An arginine near the N-terminus marked one edge of the binding site on MabA, a 3-oxoacyl-[acyl-carrier-protein] reductase from Nocardia flavorosea. Beside it lay a largely nonpolar surface of helices and strands, which a 94-residue minibinder covered with its second helix and fourth strand. All structures and binding outcomes described here were computed, and none was measured in an assay.

Target sequence: MTGTRLAGKTVLVTGVGQGIGRGTALALAKEGAQVVLCGRTKSKCDAVVGEFESFGGVGLSLACDVANRADVDRTVAAAVEHFGALDGLVNNAAGSVHRLLADTTDEDVD

Starting binder sequence: SVTESEIDPAVLQKYIKNIKLPPDMTIRKVEKELKDGRIEATITIKAEGRTFEIPIEYDASLSKKERDKIAIQAIVLFLTALYNLEGGGLFANQ

Computed backbone of the complex, before any changes:
């Protein structure tokens, strides 16, 4: 795998639904991003992160209800603890993307 | 069966107003119906000598209109994330 455009970037992808979250997560991981994948069903997120191994991708899967502030806070904290930063958010449930600044995490939950 | 279609990048522009898409961008979608009725799709985006692929698996119950909306959403999410995370690399090749 030679996708390095996003090397050193950590992105959270929410909403593993009709395959949008999976496709986006795989594409970002192939470009070198560290992908944190979350959704209500952890096993679906686990399966997608498992697919990253075929091309050397890196990820972390978590159960998270994005309507629950505590779940979101825990997910962000886990991403930062595991990868050292959280640089972006792909909010599949709302169809929008928010870029996170290093060290400024509170606005990405609302 | 296998179905090939093109997605006009102009359709994306209304969803990503602050990002200028490369003028040579092409977007193709290949859908393959599986034996169990599910549809496996690959979206291929080519621009400025780069190729990106977004895989999508659709449930058998989705109409063509629903699949097209999902494809557009996936493309928009990917391109927006790529633009924001890499500091405009694909779109700043000027």

The first design carried I54V in the binder's fourth strand, where isoleucine rested against target G23. Predicted binding was essentially unchanged. Valine kept that contact, suggesting that the extra methyl group was dispensable. Although the binder's first helix gained contacts with target L100, T104 and D108, the starting design remained the current lead.

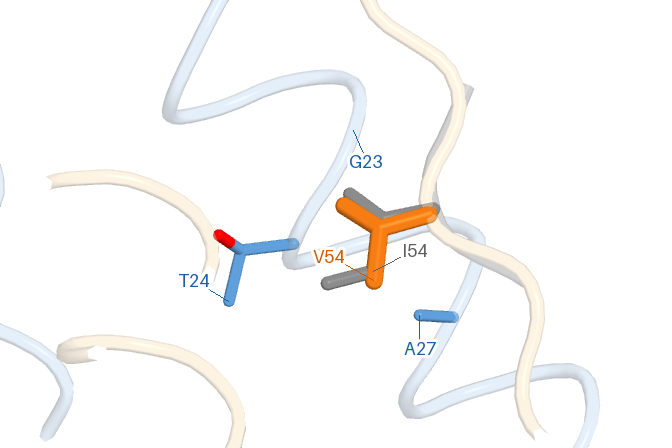
I54V beside target G23, T24 and A27, with the old side chain gray, the new one orange and target residues blue. Dashes in these pictures mark polar contacts in a single prediction; the text follows the consensus of the predictions, so the two can differ.

L85Y and E86D were introduced together in the second helix. L85 nestled among target L6, V11 and D87, while E86 formed a salt bridge with the edge arginine, R5. Predicted binding was greatly reduced, and no reliable complex emerged. Tyrosine may have been too bulky, or aspartate too short to reach R5, but their effects could not be separated.

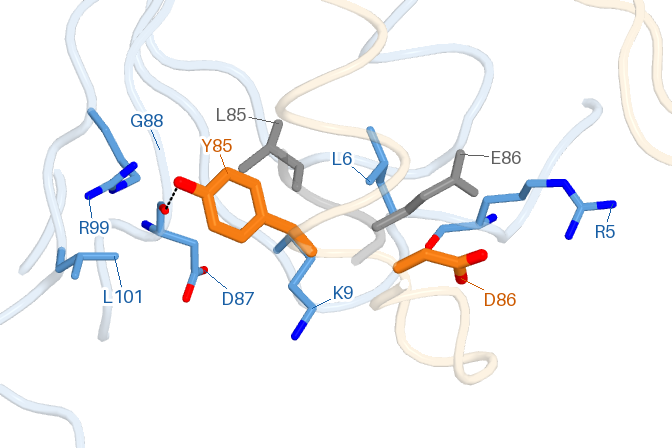
L85Y and E86D near target R5, L6, K9 and D87.

P55I replaced a fourth-strand proline lying against target G23 and L26. This design was predicted to bind far worse. Its placement was too uncertain to assign contacts, but proline's compact ring or its restraint of the backbone may have mattered more than hydrophobicity alone.

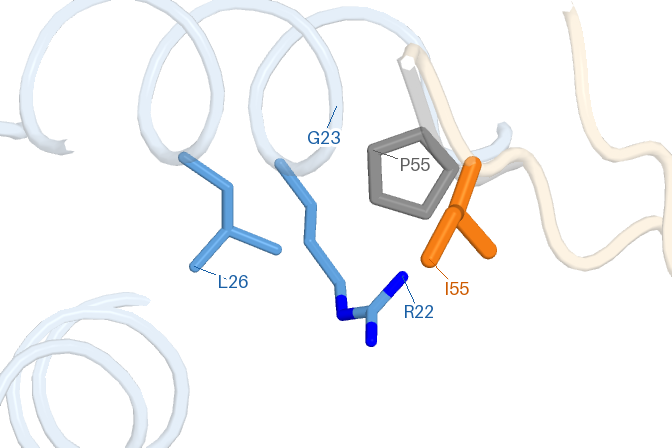
P55I overlaid on the earlier pose, near target R22, G23 and L26.

The next design paired F78M with L85Q, altering the helix residues that met target A27 and L28, and target L6, V11 and D87, respectively. The modelled interface deteriorated severely, leaving no dependable binding geometry. Losing an aromatic ring and placing an amide against nonpolar residues were both plausible causes.

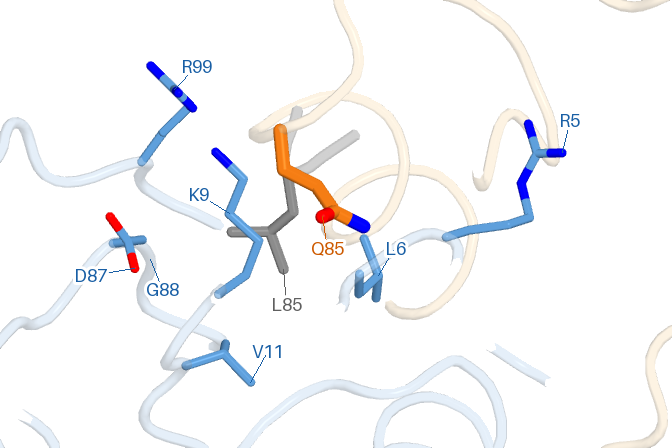
L85Q overlaid on the earlier pose, near target L6, V11 and D87.

L77N changed a second-helix leucine that contacted target V90, N92 and G95. Predicted binding improved, and this design became the current lead. Asparagine stayed against V90 and hydrogen-bonded to N92, probably suiting this partly polar spot better. The binder also shifted, bringing its E57 against target R22 and its K65 into a salt bridge with target D106, so the benefit may not have been purely local.

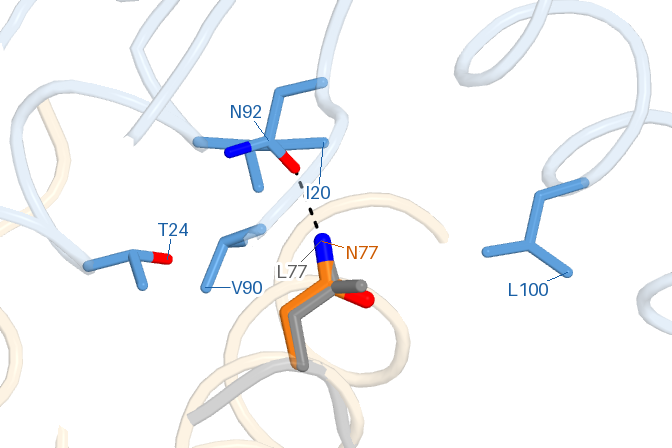
L77N near target V90 and N92, with the old binder overlaid on the new pose.

On that background, F52W was combined with Q73M. Strand residue F52 lay against target R5 and E31, and helix residue Q73 against target I20 and L100. Predicted binding was weaker. Tryptophan hydrogen-bonded to E31 but left R5, methionine retained only L100, and binder E57 parted from target R22. The new hydrogen bond apparently did not compensate, although neither substitution could be blamed individually.

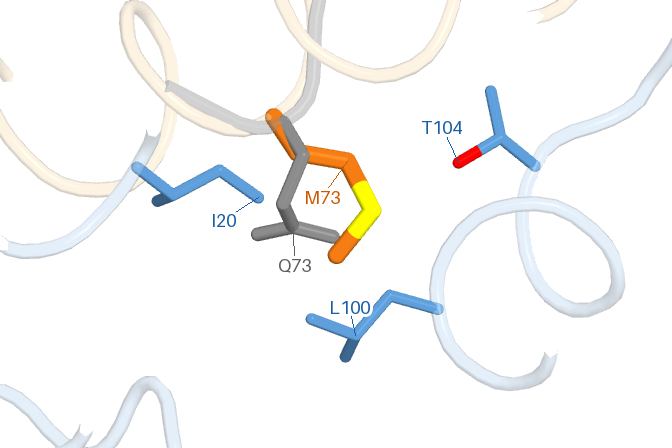
Q73M near target I20, L100 and T104.

I70Y placed an aromatic ring in the second helix, where isoleucine touched target I20 and L101. Predicted binding stayed about level, and the lead was retained. Tyrosine met the same partners, suggesting room for a larger side chain but no reward for one. The contact between binder E57 and target R22 was again lost.

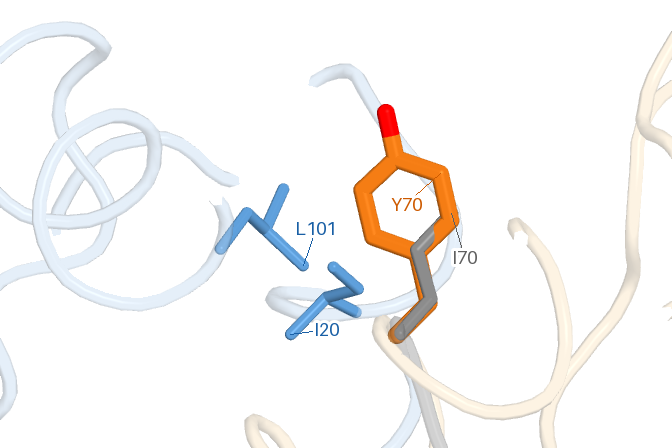
I70Y beside target I20 and L101.

F78Y added a hydroxyl to the ring that rested on target A27, L28 and E31. Predicted binding fell sharply, and the binder could not be placed with confidence. The ring may have fitted too closely to accommodate a polar extension.

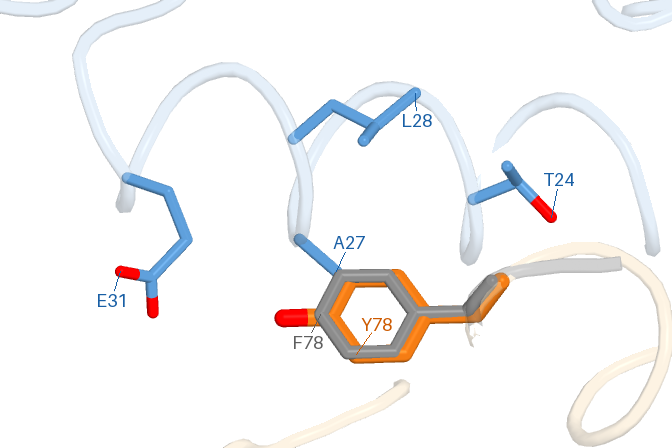
F78Y near target A27, L28 and E31.

E66Q neutralized a second-helix glutamate that had no consistent target partner. Predicted binding was little altered. Glutamine likewise made no lasting contact, which probably explained the indifference. Binder K65 and K69 lost their contacts with target D106 and T104, respectively, at no evident cost.

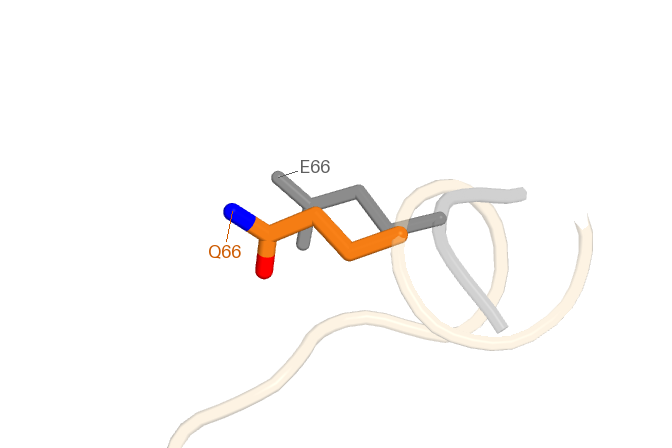
E66Q, with no target residue close enough to be drawn.

A74Q lengthened a helix residue that only grazed target I20 and T24. The design was predicted to bind about as well as the lead, which it did not replace. Glutamine pressed against I20 and hydrogen-bonded to T24, while binder Q73 lost its own contact with I20. That exchange, together with the cost of desolvating an amide, may have cancelled any gain.

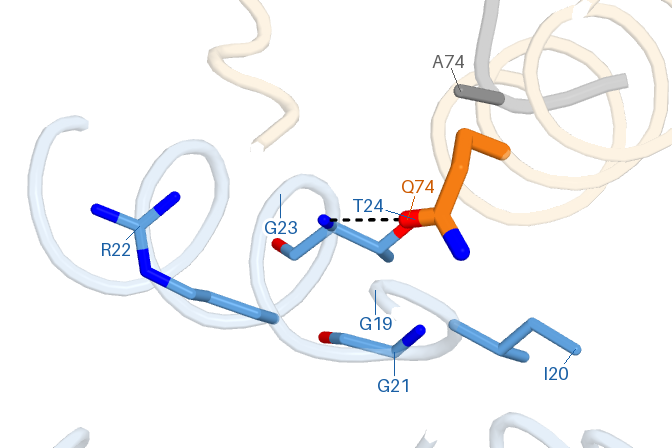
A74Q beside target I20, G23 and T24.

F52M exchanged the strand phenylalanine adjoining target R5 and E31 for a flexible side chain. Predicted binding was stronger, making this the current lead, with L77N retained. Methionine only brushed E31, so added contacts did not explain the result. A slimmer residue may simply have fitted this charged edge more easily.

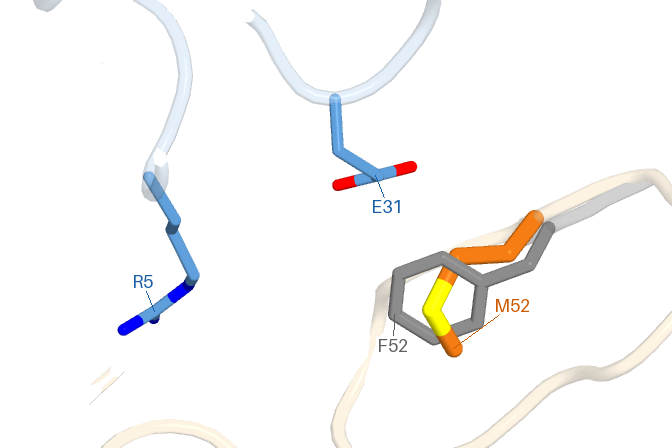
F52M near target R5 and E31.

L85A shortened the helix leucine seated among target L6, V11 and D87. The modelled interface deteriorated greatly. Alanine scarcely reached L6 and K9, presumably leaving a hydrophobic hollow unfilled. Unlike the earlier paired substitutions, this design showed that altering L85 alone was enough for a large predicted loss.

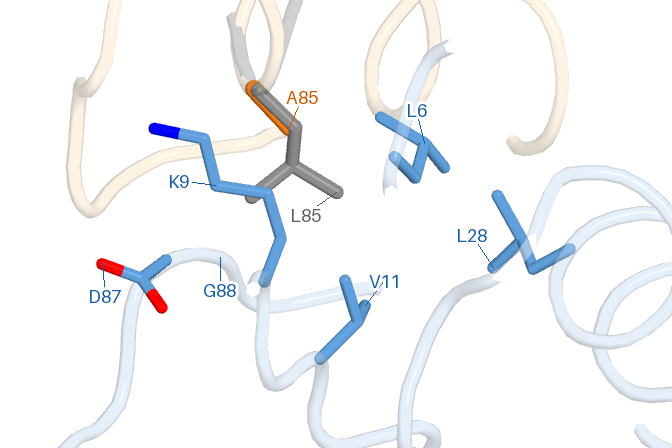
L85A near target L6, K9, V11 and D87.

F78L put an aliphatic side chain in place of the ring contacting target A27, L28 and E31. Predicted binding was reduced. Leucine kept A27 and L28 but fell short of E31, and binder F91 gained a contact with target R5. Leucine probably preserved the nonpolar character of the position without covering the same surface.

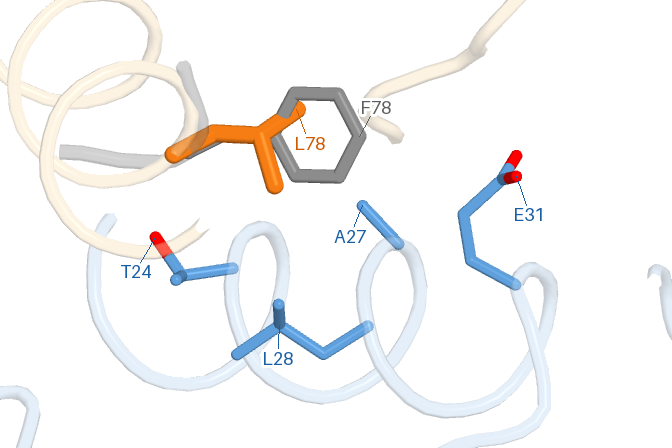
F78L beside target A27, L28 and E31.

E57R and E66D were then combined. Strand residue E57 lay against target R22, whereas helix residue E66 just reached target L101. Predicted binding was effectively unchanged. Aspartate remained marginal, and arginine brought a like charge close to R22. Solvent exposure or side-chain flexibility may have softened the repulsion.

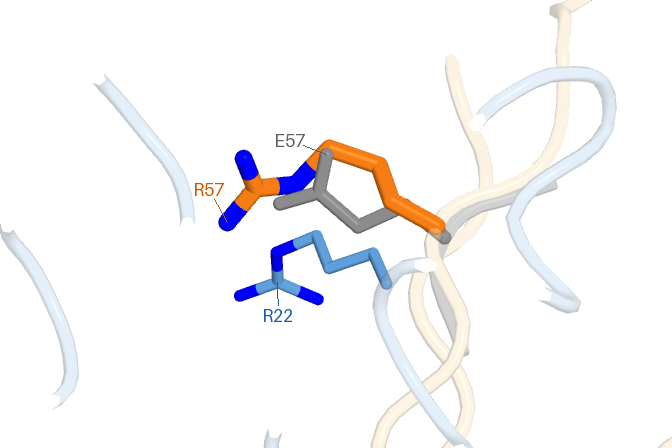
E57R near target R22.

P55E introduced a charge at the strand proline resting on target L26. Predicted binding was much weaker. Glutamate formed a salt bridge with target K30 but gave up L26. Since isoleucine had also fared badly here, the likely common cause was the loss of proline's shape or rigidity.

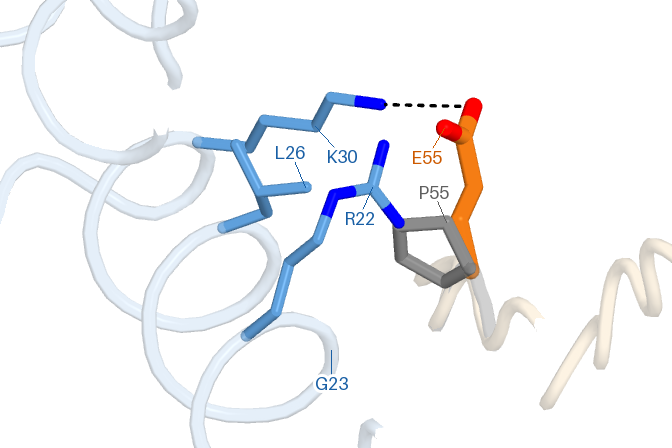
P55E near target L26 and K30.

Q73E converted the helix amide between target I20 and L100 into a carboxylate. This design was predicted to bind worse. Glutamate kept I20 and exchanged L100 for V97, H98 and L101. Binder Y15 lost its hydrogen bond to target D108, and binder K69 left target T104 and V109. A charge in these largely nonpolar surroundings was probably costly and may have disturbed neighbouring contacts.

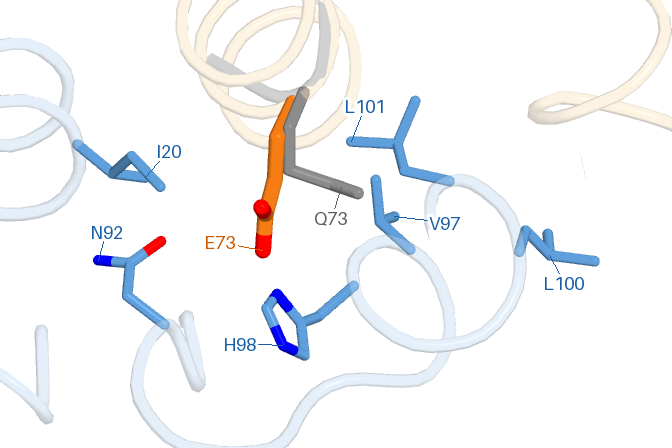
Q73E among target I20, V97, H98, L100 and L101.

F78Y was revisited in the lead containing M52, where the phenylalanine still touched target A27, L28 and E31. Predicted binding was again greatly reduced. This time tyrosine could be located against A27 and L28, but it had lost E31. Binder P55 and A74 gained contacts with target G23 and I20, respectively, without rescuing the design. The repeated result supported the inference that this site accommodated a hydroxyl poorly.

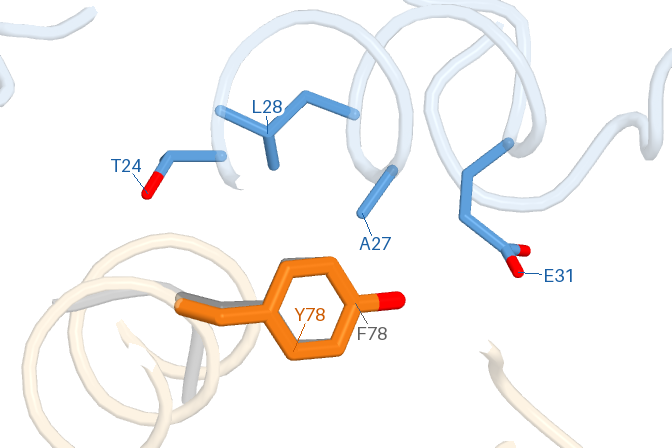
F78Y beside target T24, A27, L28 and E31.

I54V was also revisited, together with L90H. Strand residue I54 now contacted target G23 and A27, and loop residue L90 lightly touched target R5. The modelled interface improved, and the design became the current lead. Valine kept both contacts and histidine had no stable partner, while binder E48 gained a salt bridge with R5 and binder A74 settled against target I20. Rearrangement around R5 may have helped, but neither substitution was isolated in this background, and I54V had been neutral only in an earlier one.

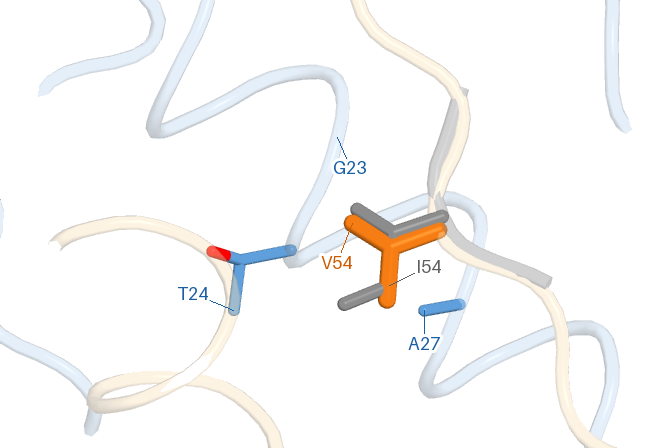
I54V beside target G23, T24 and A27.

This design, carrying F52M, I54V, L77N and L90H, was the best overall. It was predicted to bind far better than the starting binder, and its interface was modelled with confidence.

Final binder sequence: SVTESEIDPAVLQKYIKNIKLPPDMTIRKVEKELKDGRIEATITIKAEGRTMEVPIEYDASLSKKERDKIAIQAIVNFLTALYNLEGGGHFANQ

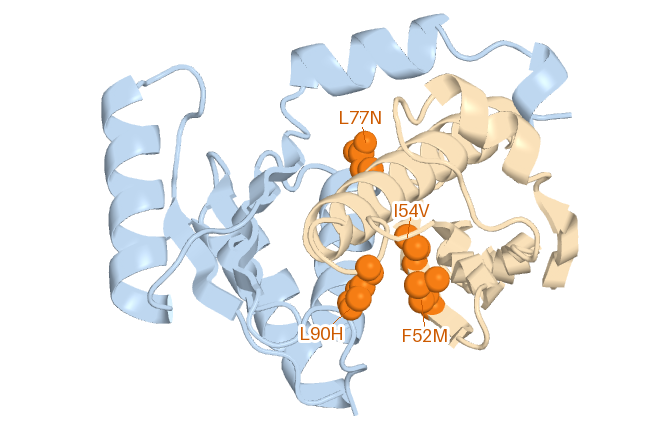
The final complex, with the target pale blue, the binder pale orange and side chains differing from the start shown as orange spheres.

Taken together, the predictions favored a binder anchored by closely fitted nonpolar side chains: phenylalanine at 78 against target A27, L28 and E31, leucine at 85 against target L6, V11 and D87, and proline at 55 against target L26. Around these, they favored asparagine at 77 to hydrogen-bond with target N92, methionine over phenylalanine at 52, and glutamine over glutamate at 73. Binder E48 and E86 complemented target R5, and binder lysines paired with target D106 and D108, although the value of these salt bridges was not isolated. Binder positions 54, 57, 66, 70 and 74 tolerated the replacements tried. The substitutions to avoid were those that shrank the nonpolar anchors, added a hydroxyl at 78, removed the proline or placed a negative charge at 73. A new hydrogen bond or salt bridge did not improve predicted binding when it came at the expense of existing close packing.